Substitutions in a minibinder against a Neglectibacter timonensis histidine phosphatase family protein

Target sequence: MDLFLARHGETVSNAVGRALGGGGDSPLTANGVRQAEEMGKLLAGITFDAVYSSPLGRAVDTVRIAFQGNVQPIQDERLLEIGLGDMEGLTWKEIVRQYPQSSTFMADPAAYVPPPNGEPLQEMIARIDDFLCDLAEKDYRRVLIQTHGYVLRVFYACMTDHTVAAIGRSPGYGNCEVVSYRVKKQLYVRSSGLSEKQE

Starting binder, 79 residues: SSEASRRAAEEVFRRFVEEIGKAKTAKEKKMAAALALLELMDLLLAGKVDWEDHKAARKFIKEYYERDMREFRRAERRR

All structures and effects described here were computed by a prediction model, not measured, and real binding may differ.

Step 1. The binder bearing K55V and K62A was predicted to underperform the starting design, our first template, by a wide margin. Both lysines sat on the binder's third helix, where K55 formed a salt bridge with the target's E137, and K62 with its D130. Valine and alanine cannot pair with a carboxylate, and the model could not place the variant with confidence. Lost charge pairing was the likely cause, though the share of each lysine was unclear.

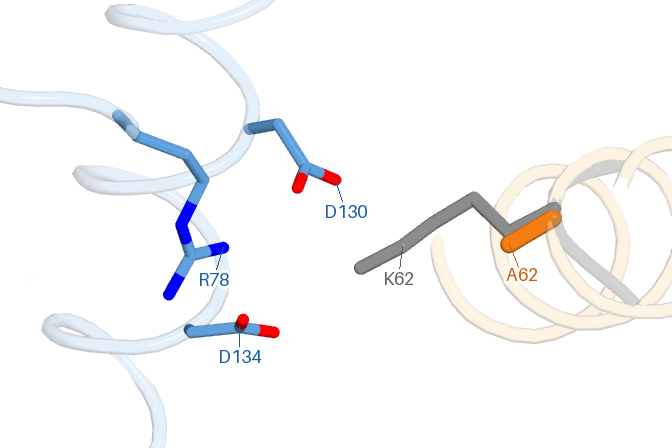
K62A near the target's R78, D130 and D134, with the variant overlaid on the template's pose; the old side chain is gray, the new one orange and target residues blue. Each close-up shows one of several predicted models, with close polar atoms joined by dashes; a bond that most other predictions lack is treated as absent in the text.

Step 2. The E39A and L44F substitutions, both on the second helix, enhanced predicted affinity for the target. Position 39 made no consistent contact as either residue. L44 had only grazed the target's L187, whereas F44 lay against its R190, and an aromatic ring is a good partner for an arginine side chain. The binder's W51 meanwhile stopped packing against the target's E137. The ring may have helped, but so might removing a negative charge from a binder facing an acidic surface. This variant became the template.

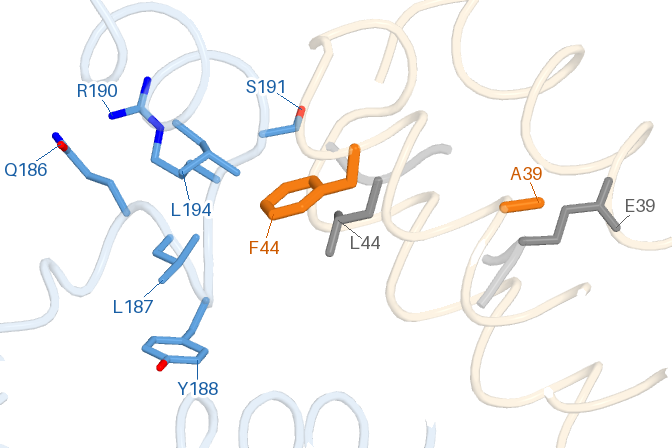
L44F and E39A, shown with target residues including L187, Y188 and R190.

Step 3. Carrying D50Y and E52S, the binder was greatly impaired in predicted binding relative to the template. Neither D50, in the loop before the third helix, nor E52, near the start of that helix, had held a steady contact with the target, yet the variant had no reliable pose. The contacts did not explain this. Aspartate often caps the start of a helix and glutamate is favorable in its first turn, so the damage may have been to the binder's own structure.

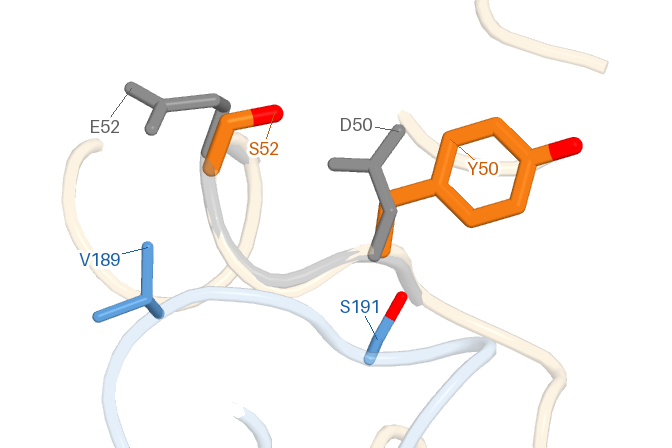
D50Y and E52S, overlaid on the template's pose, with the target's V189 and S191.

Step 4. The model suggested that R58F with K62R left affinity far lower than before. On the third helix, R58 had bridged to the target's D130 and D134 while resting against C133, and K62 had also paired with D130. No dependable placement emerged for the variant. Arginine at 62 kept the positive charge, so I suspected the phenylalanine more, since it put a nonpolar ring where the aspartates had had a charged partner.

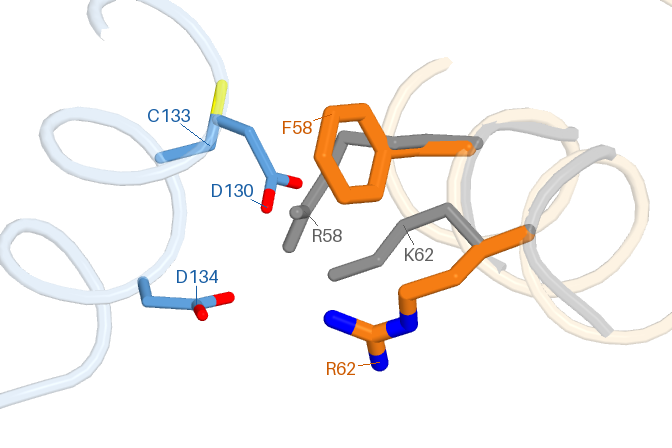
R58F and K62R, overlaid on the template's pose, beside the target's D130, C133 and D134.

Step 5. The binder bearing L35E and A46V underperformed the template in the prediction. On the second helix, L35 had leaned on the target's Q122, and the glutamate only brushed it. Position 46 had no regular contact before or after. The simplest reading was that a nonpolar contact had been traded for a negative charge, poorly suited to a patch that includes the target's E123, although valine's weaker preference for helices could also have counted.

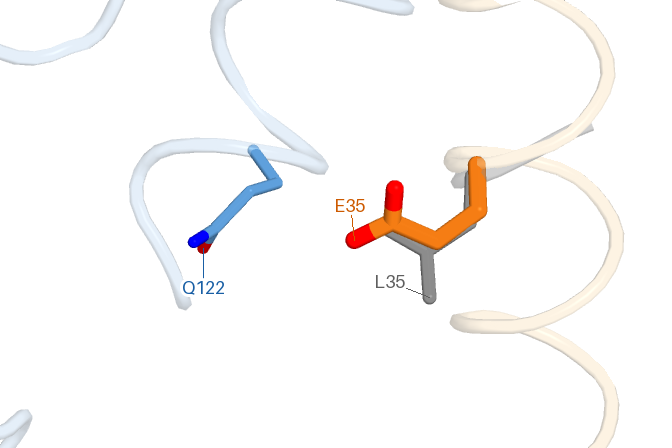
L35E next to the target's Q122.

Step 6. The F44Y and E52L substitutions sharply reduced expected affinity. The binder's F44 had been lying against the target's R190, while E52 had no lasting partner on the target. The variant's pose was too uncertain to show what the added hydroxyl or the leucine did. As in step 3, a large loss accompanied replacement of E52, hinting at an indirect role for that glutamate, but in neither step was it changed alone.

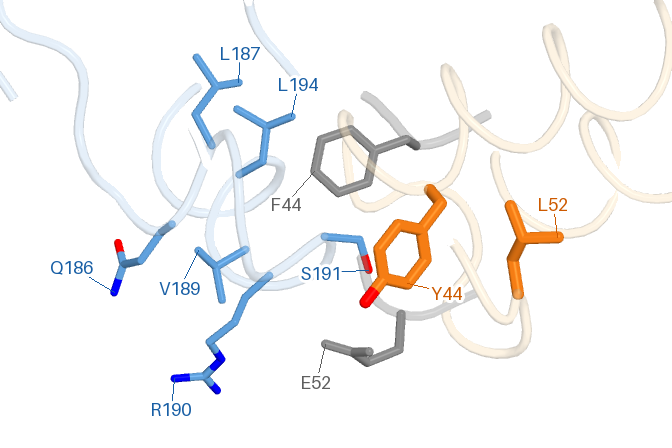
F44Y and E52L, overlaid on the template's pose, with target residues including L187, V189 and R190.

Step 7. Carrying R15K and M41R, the binder was improved in modelled binding over the template. Position 15, on the first helix, made no steady contact either way. M41, on the second, had touched the target's D129 and H162; the arginine kept only D129, and the binder's W51 regained its packing against the target's E137. A positive side chain beside an aspartate was a plausible source of the gain, though the contact was packing rather than a salt bridge, and R15K could not be ruled out. This became the new template, with A39 and F44 retained.

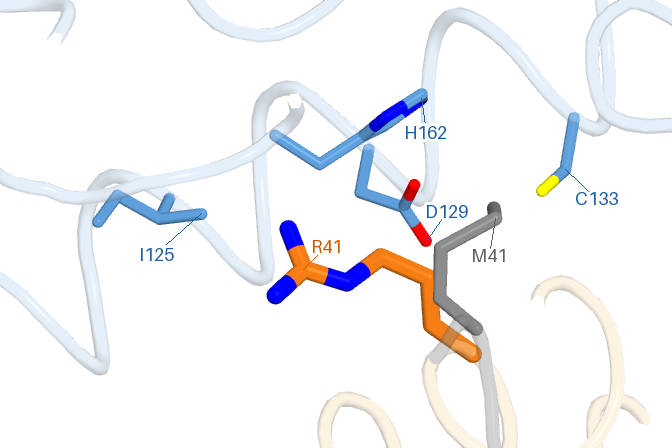
M41R among the target's I125, D129, C133 and H162.

Step 8. The model suggested that L45T with W51K left affinity lower than before. W51, at the start of the third helix, had spread across the target's C133, A136, E137 and Q186 and donated a hydrogen bond to E137. The lysine merely skimmed Q186. Threonine at 45, on the second helix, gave up the leucine's contact with the target's H162 and only just reached V189. The binder's R41 went from packing against the target's D129 to forming a salt bridge with it, which apparently did not make up for the lost hydrophobic surface.

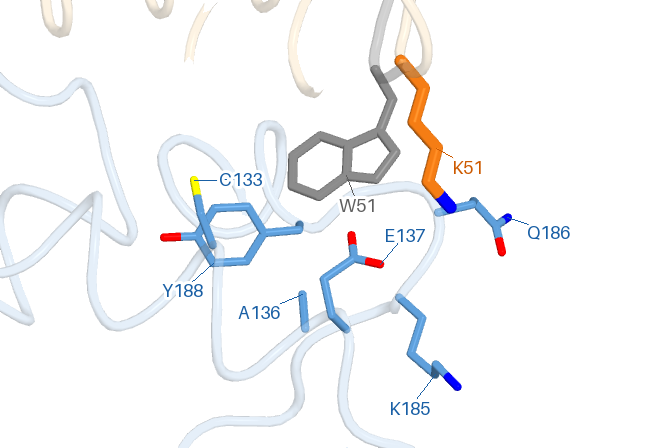
W51K with target residues including C133, A136, E137 and Q186.

Step 9. The binder bearing K27R and R58Q was predicted to fall far short of the template. Position 27, on the second helix, stayed peripheral: the lysine had glanced off the target's E123, and the arginine did the same with N117 and E123. Glutamine at 58 offered a hydrogen bond to the target's D130 in place of the arginine's salt bridges to D130 and D134 and its contact with C133. A neutral amide seemed a poor stand-in here, even though it removed a repulsion from the target's nearby R78.

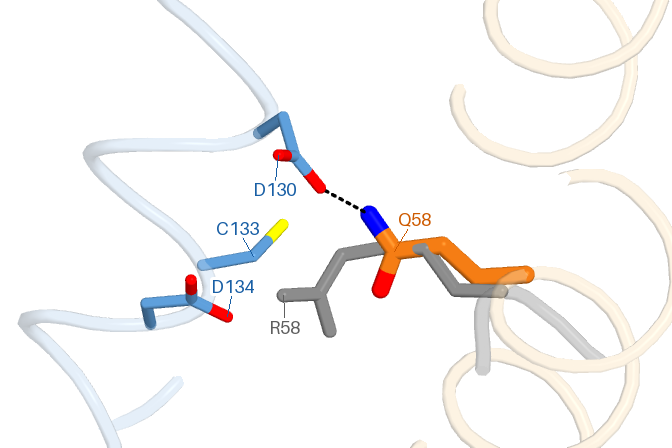
R58Q facing the target's D130, C133 and D134.

Step 10. The A34I and R58K substitutions greatly reduced computed affinity. On the second helix, A34 had sat against the target's E123; the bulkier isoleucine also reached Q122, and the neighboring L35 lost its own hold on that glutamine. K58 still paired with the target's D130, but no longer with D134, and it left C133. New salt bridges from the binder's K30 to E123 and from its R41 to D129 did not rescue the design. Crowding at 34, the shorter reach of lysine, or both could have been responsible.

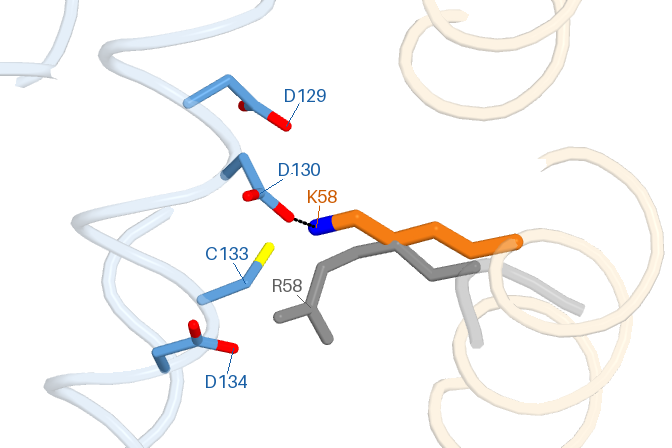
R58K with the target's D129, D130, C133 and D134.

Step 11. Carrying M31R and L38F on its second helix, the binder was severely impaired in predicted binding. M31 had covered the target's P120, Q122 and E123, whereas the arginine engaged only E123, albeit with a salt bridge. L38 had nestled among the target's Q122, I125 and A126; the phenylalanine left A126 and reached H162. The binder's R41 and R58 gained polar contacts, but K30 lost its packing on the target's E123, and W51 lost its grip on E137, hydrogen bond included. Such scattered changes suggested that the binder had been pushed into a poorer fit.

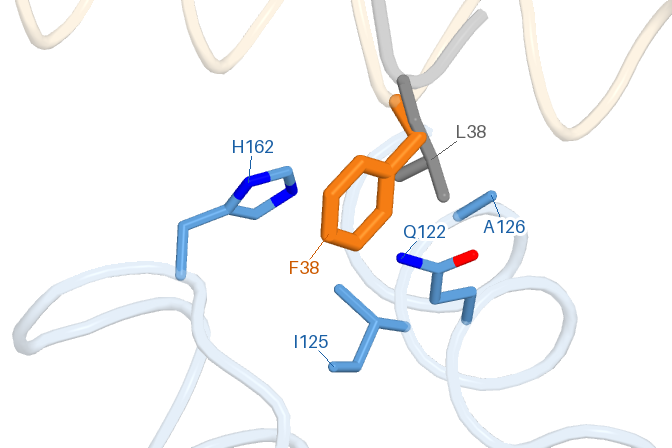
L38F among the target's Q122, I125, A126 and H162.

Step 12. The model suggested that F44L with R58N left affinity much lower than before. In the current template F44 no longer held a steady contact, and the restored leucine only grazed the target's V189. The clearer change was at 58, where the short, neutral asparagine scarcely reached the target's D130 and lost C133 and D134 altogether. The binder's W51 also stopped packing against the target's E137. I attributed most of the loss, tentatively, to the missing arginine.

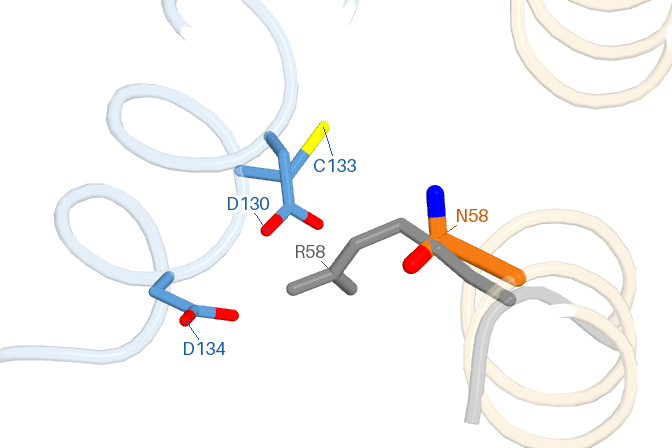
R58N opposite the target's D130, C133 and D134.

Step 13. The binder bearing L35F and R41N did far worse than the template in the prediction. These second-helix positions had contacted the target's Q122 and D129, respectively, and the model found no convincing pose once they were changed. The ring may have been too bulky at 35, and asparagine had neither the charge of arginine nor the length it shared with the original methionine. The two effects could not be separated.

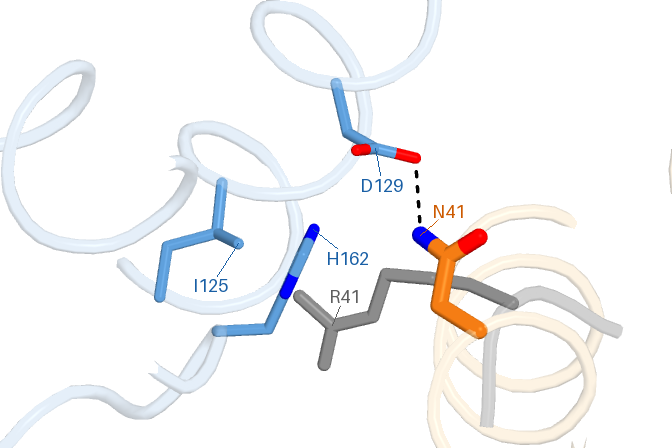
R41N, shown with the target's I125, D129 and H162.

Step 14. The L38F and K55L substitutions strongly reduced predicted affinity. They removed both the leucine seated against the target's Q122, I125 and A126 and the lysine paired with its E137, and the variant could not be positioned reliably. The result echoed step 11 for phenylalanine at 38 and step 1 for a nonpolar residue at 55, so either could have been enough.

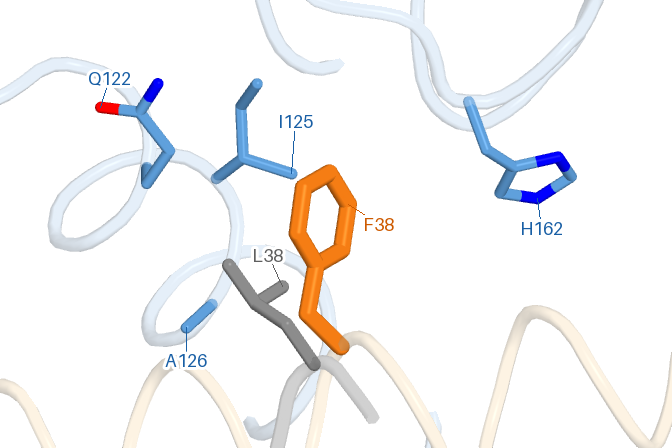
L38F, shown with the target's Q122, I125, A126 and H162.

Step 15. Carrying L45I and R58N, the binder was expected to bind much more weakly than the template. The branched isoleucine kept only a faint contact with the target's H162, and N58 again hardly reached D130. A salt bridge appeared between the binder's K30 and the target's E123, with no evident compensation. Seeing R58N fare this way beside a different partner substitution strengthened the case that the arginine mattered.

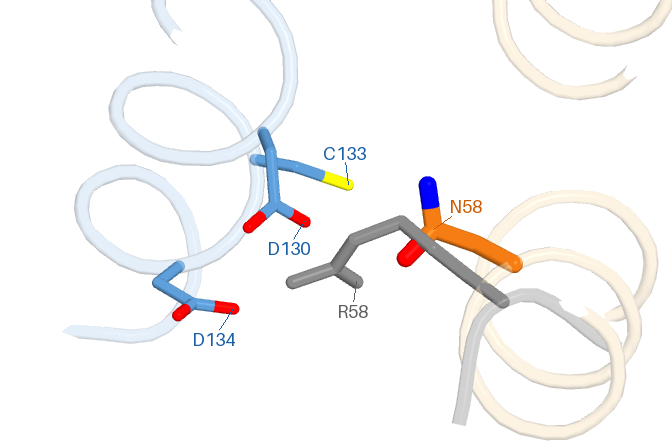
R58N near the target's D130, C133 and D134.

Step 16. The model suggested that R58L with K62Q left affinity far below the template's. In the template, R58 and K62 each formed salt bridges with the target's D130 and D134. With both positions neutral, no trustworthy pose remained. Relieving their repulsion from the target's R78 was apparently worth much less than pairing with the aspartates.

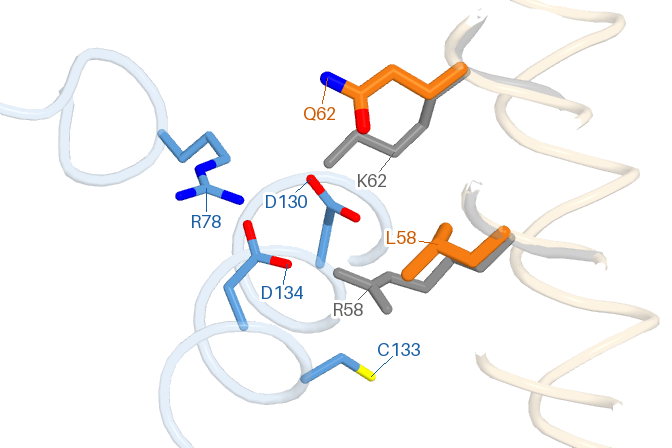
K62Q and R58L, overlaid on the template's pose, with the target's R78, D130, C133 and D134.

Step 17. The binder bearing W51T and R58K was predicted to underperform the template badly. The small threonine kept none of the tryptophan's contacts with the target's C133, A136, E137 and Q186. This time K58 did bridge to both D130 and D134, though it again missed C133, and the binder's K62 stopped packing against D130. Keeping the charge pairs at 58 was therefore not sufficient, perhaps because the surface around the target's C133 was left uncovered.

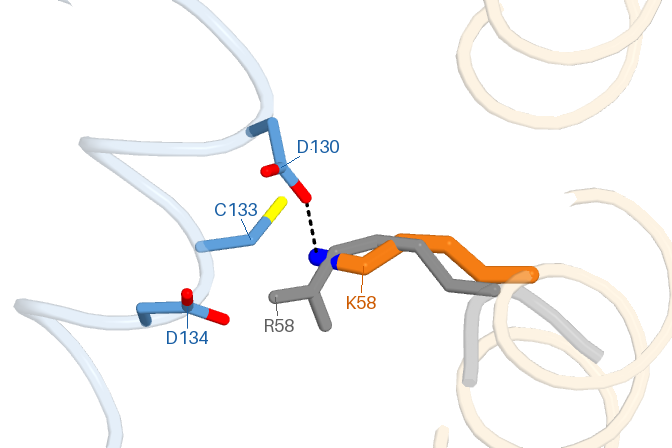
R58K beside the target's D130, C133 and D134.

The best design overall was the template from step 7, carrying R15K, E39A, M41R and L44F. It was predicted to bind far better than the starting design, and its interface was modelled with confidence.

Final sequence: SSEASRRAAEEVFRKFVEEIGKAKTAKEKKMAAALALLALRDLFLAGKVDWEDHKAARKFIKEYYERDMREFRRAERRR

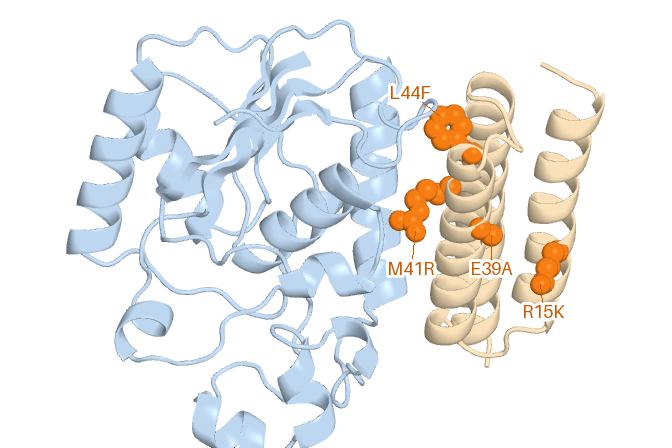
The final complex, with the target pale blue, the binder pale orange and the side chains that differ from the start as orange spheres.

Because substitutions always came in pairs, the preferences at single positions are inferences. Against the target's acidic helical face, the predictions favored positive side chains on the binder's third helix: lysine at 55 for E137, arginine at 58 for D130 and D134, and lysine at 62 for the same aspartates. Every variant that replaced one of these did far worse, even with lysine at 58, and arginine may suit that position because it also reaches C133. Beside them, the predictions favored tryptophan at 51, covering the target's C133, A136 and Q186 and hydrogen bonding to E137.

On the binder's second helix, they favored methionine at 31, a small alanine at 34 and leucines at 35 and 38 over the target's P120 to A126 patch, with K30 against E123, arginine at 41 against D129 and leucine at 45 against H162. F44, A39 and K15 came with predicted gains but had no steady contacts in the final model. The changes to avoid, on this evidence, are neutralizing the third helix's basic residues, replacing W51 or L45, adding bulk or charge at 31, 34, 35 and 38, and assuming that D50 and E52 are free to vary because they lack target contacts. An extra salt bridge did not offset lost packing in any variant predicted to gain one.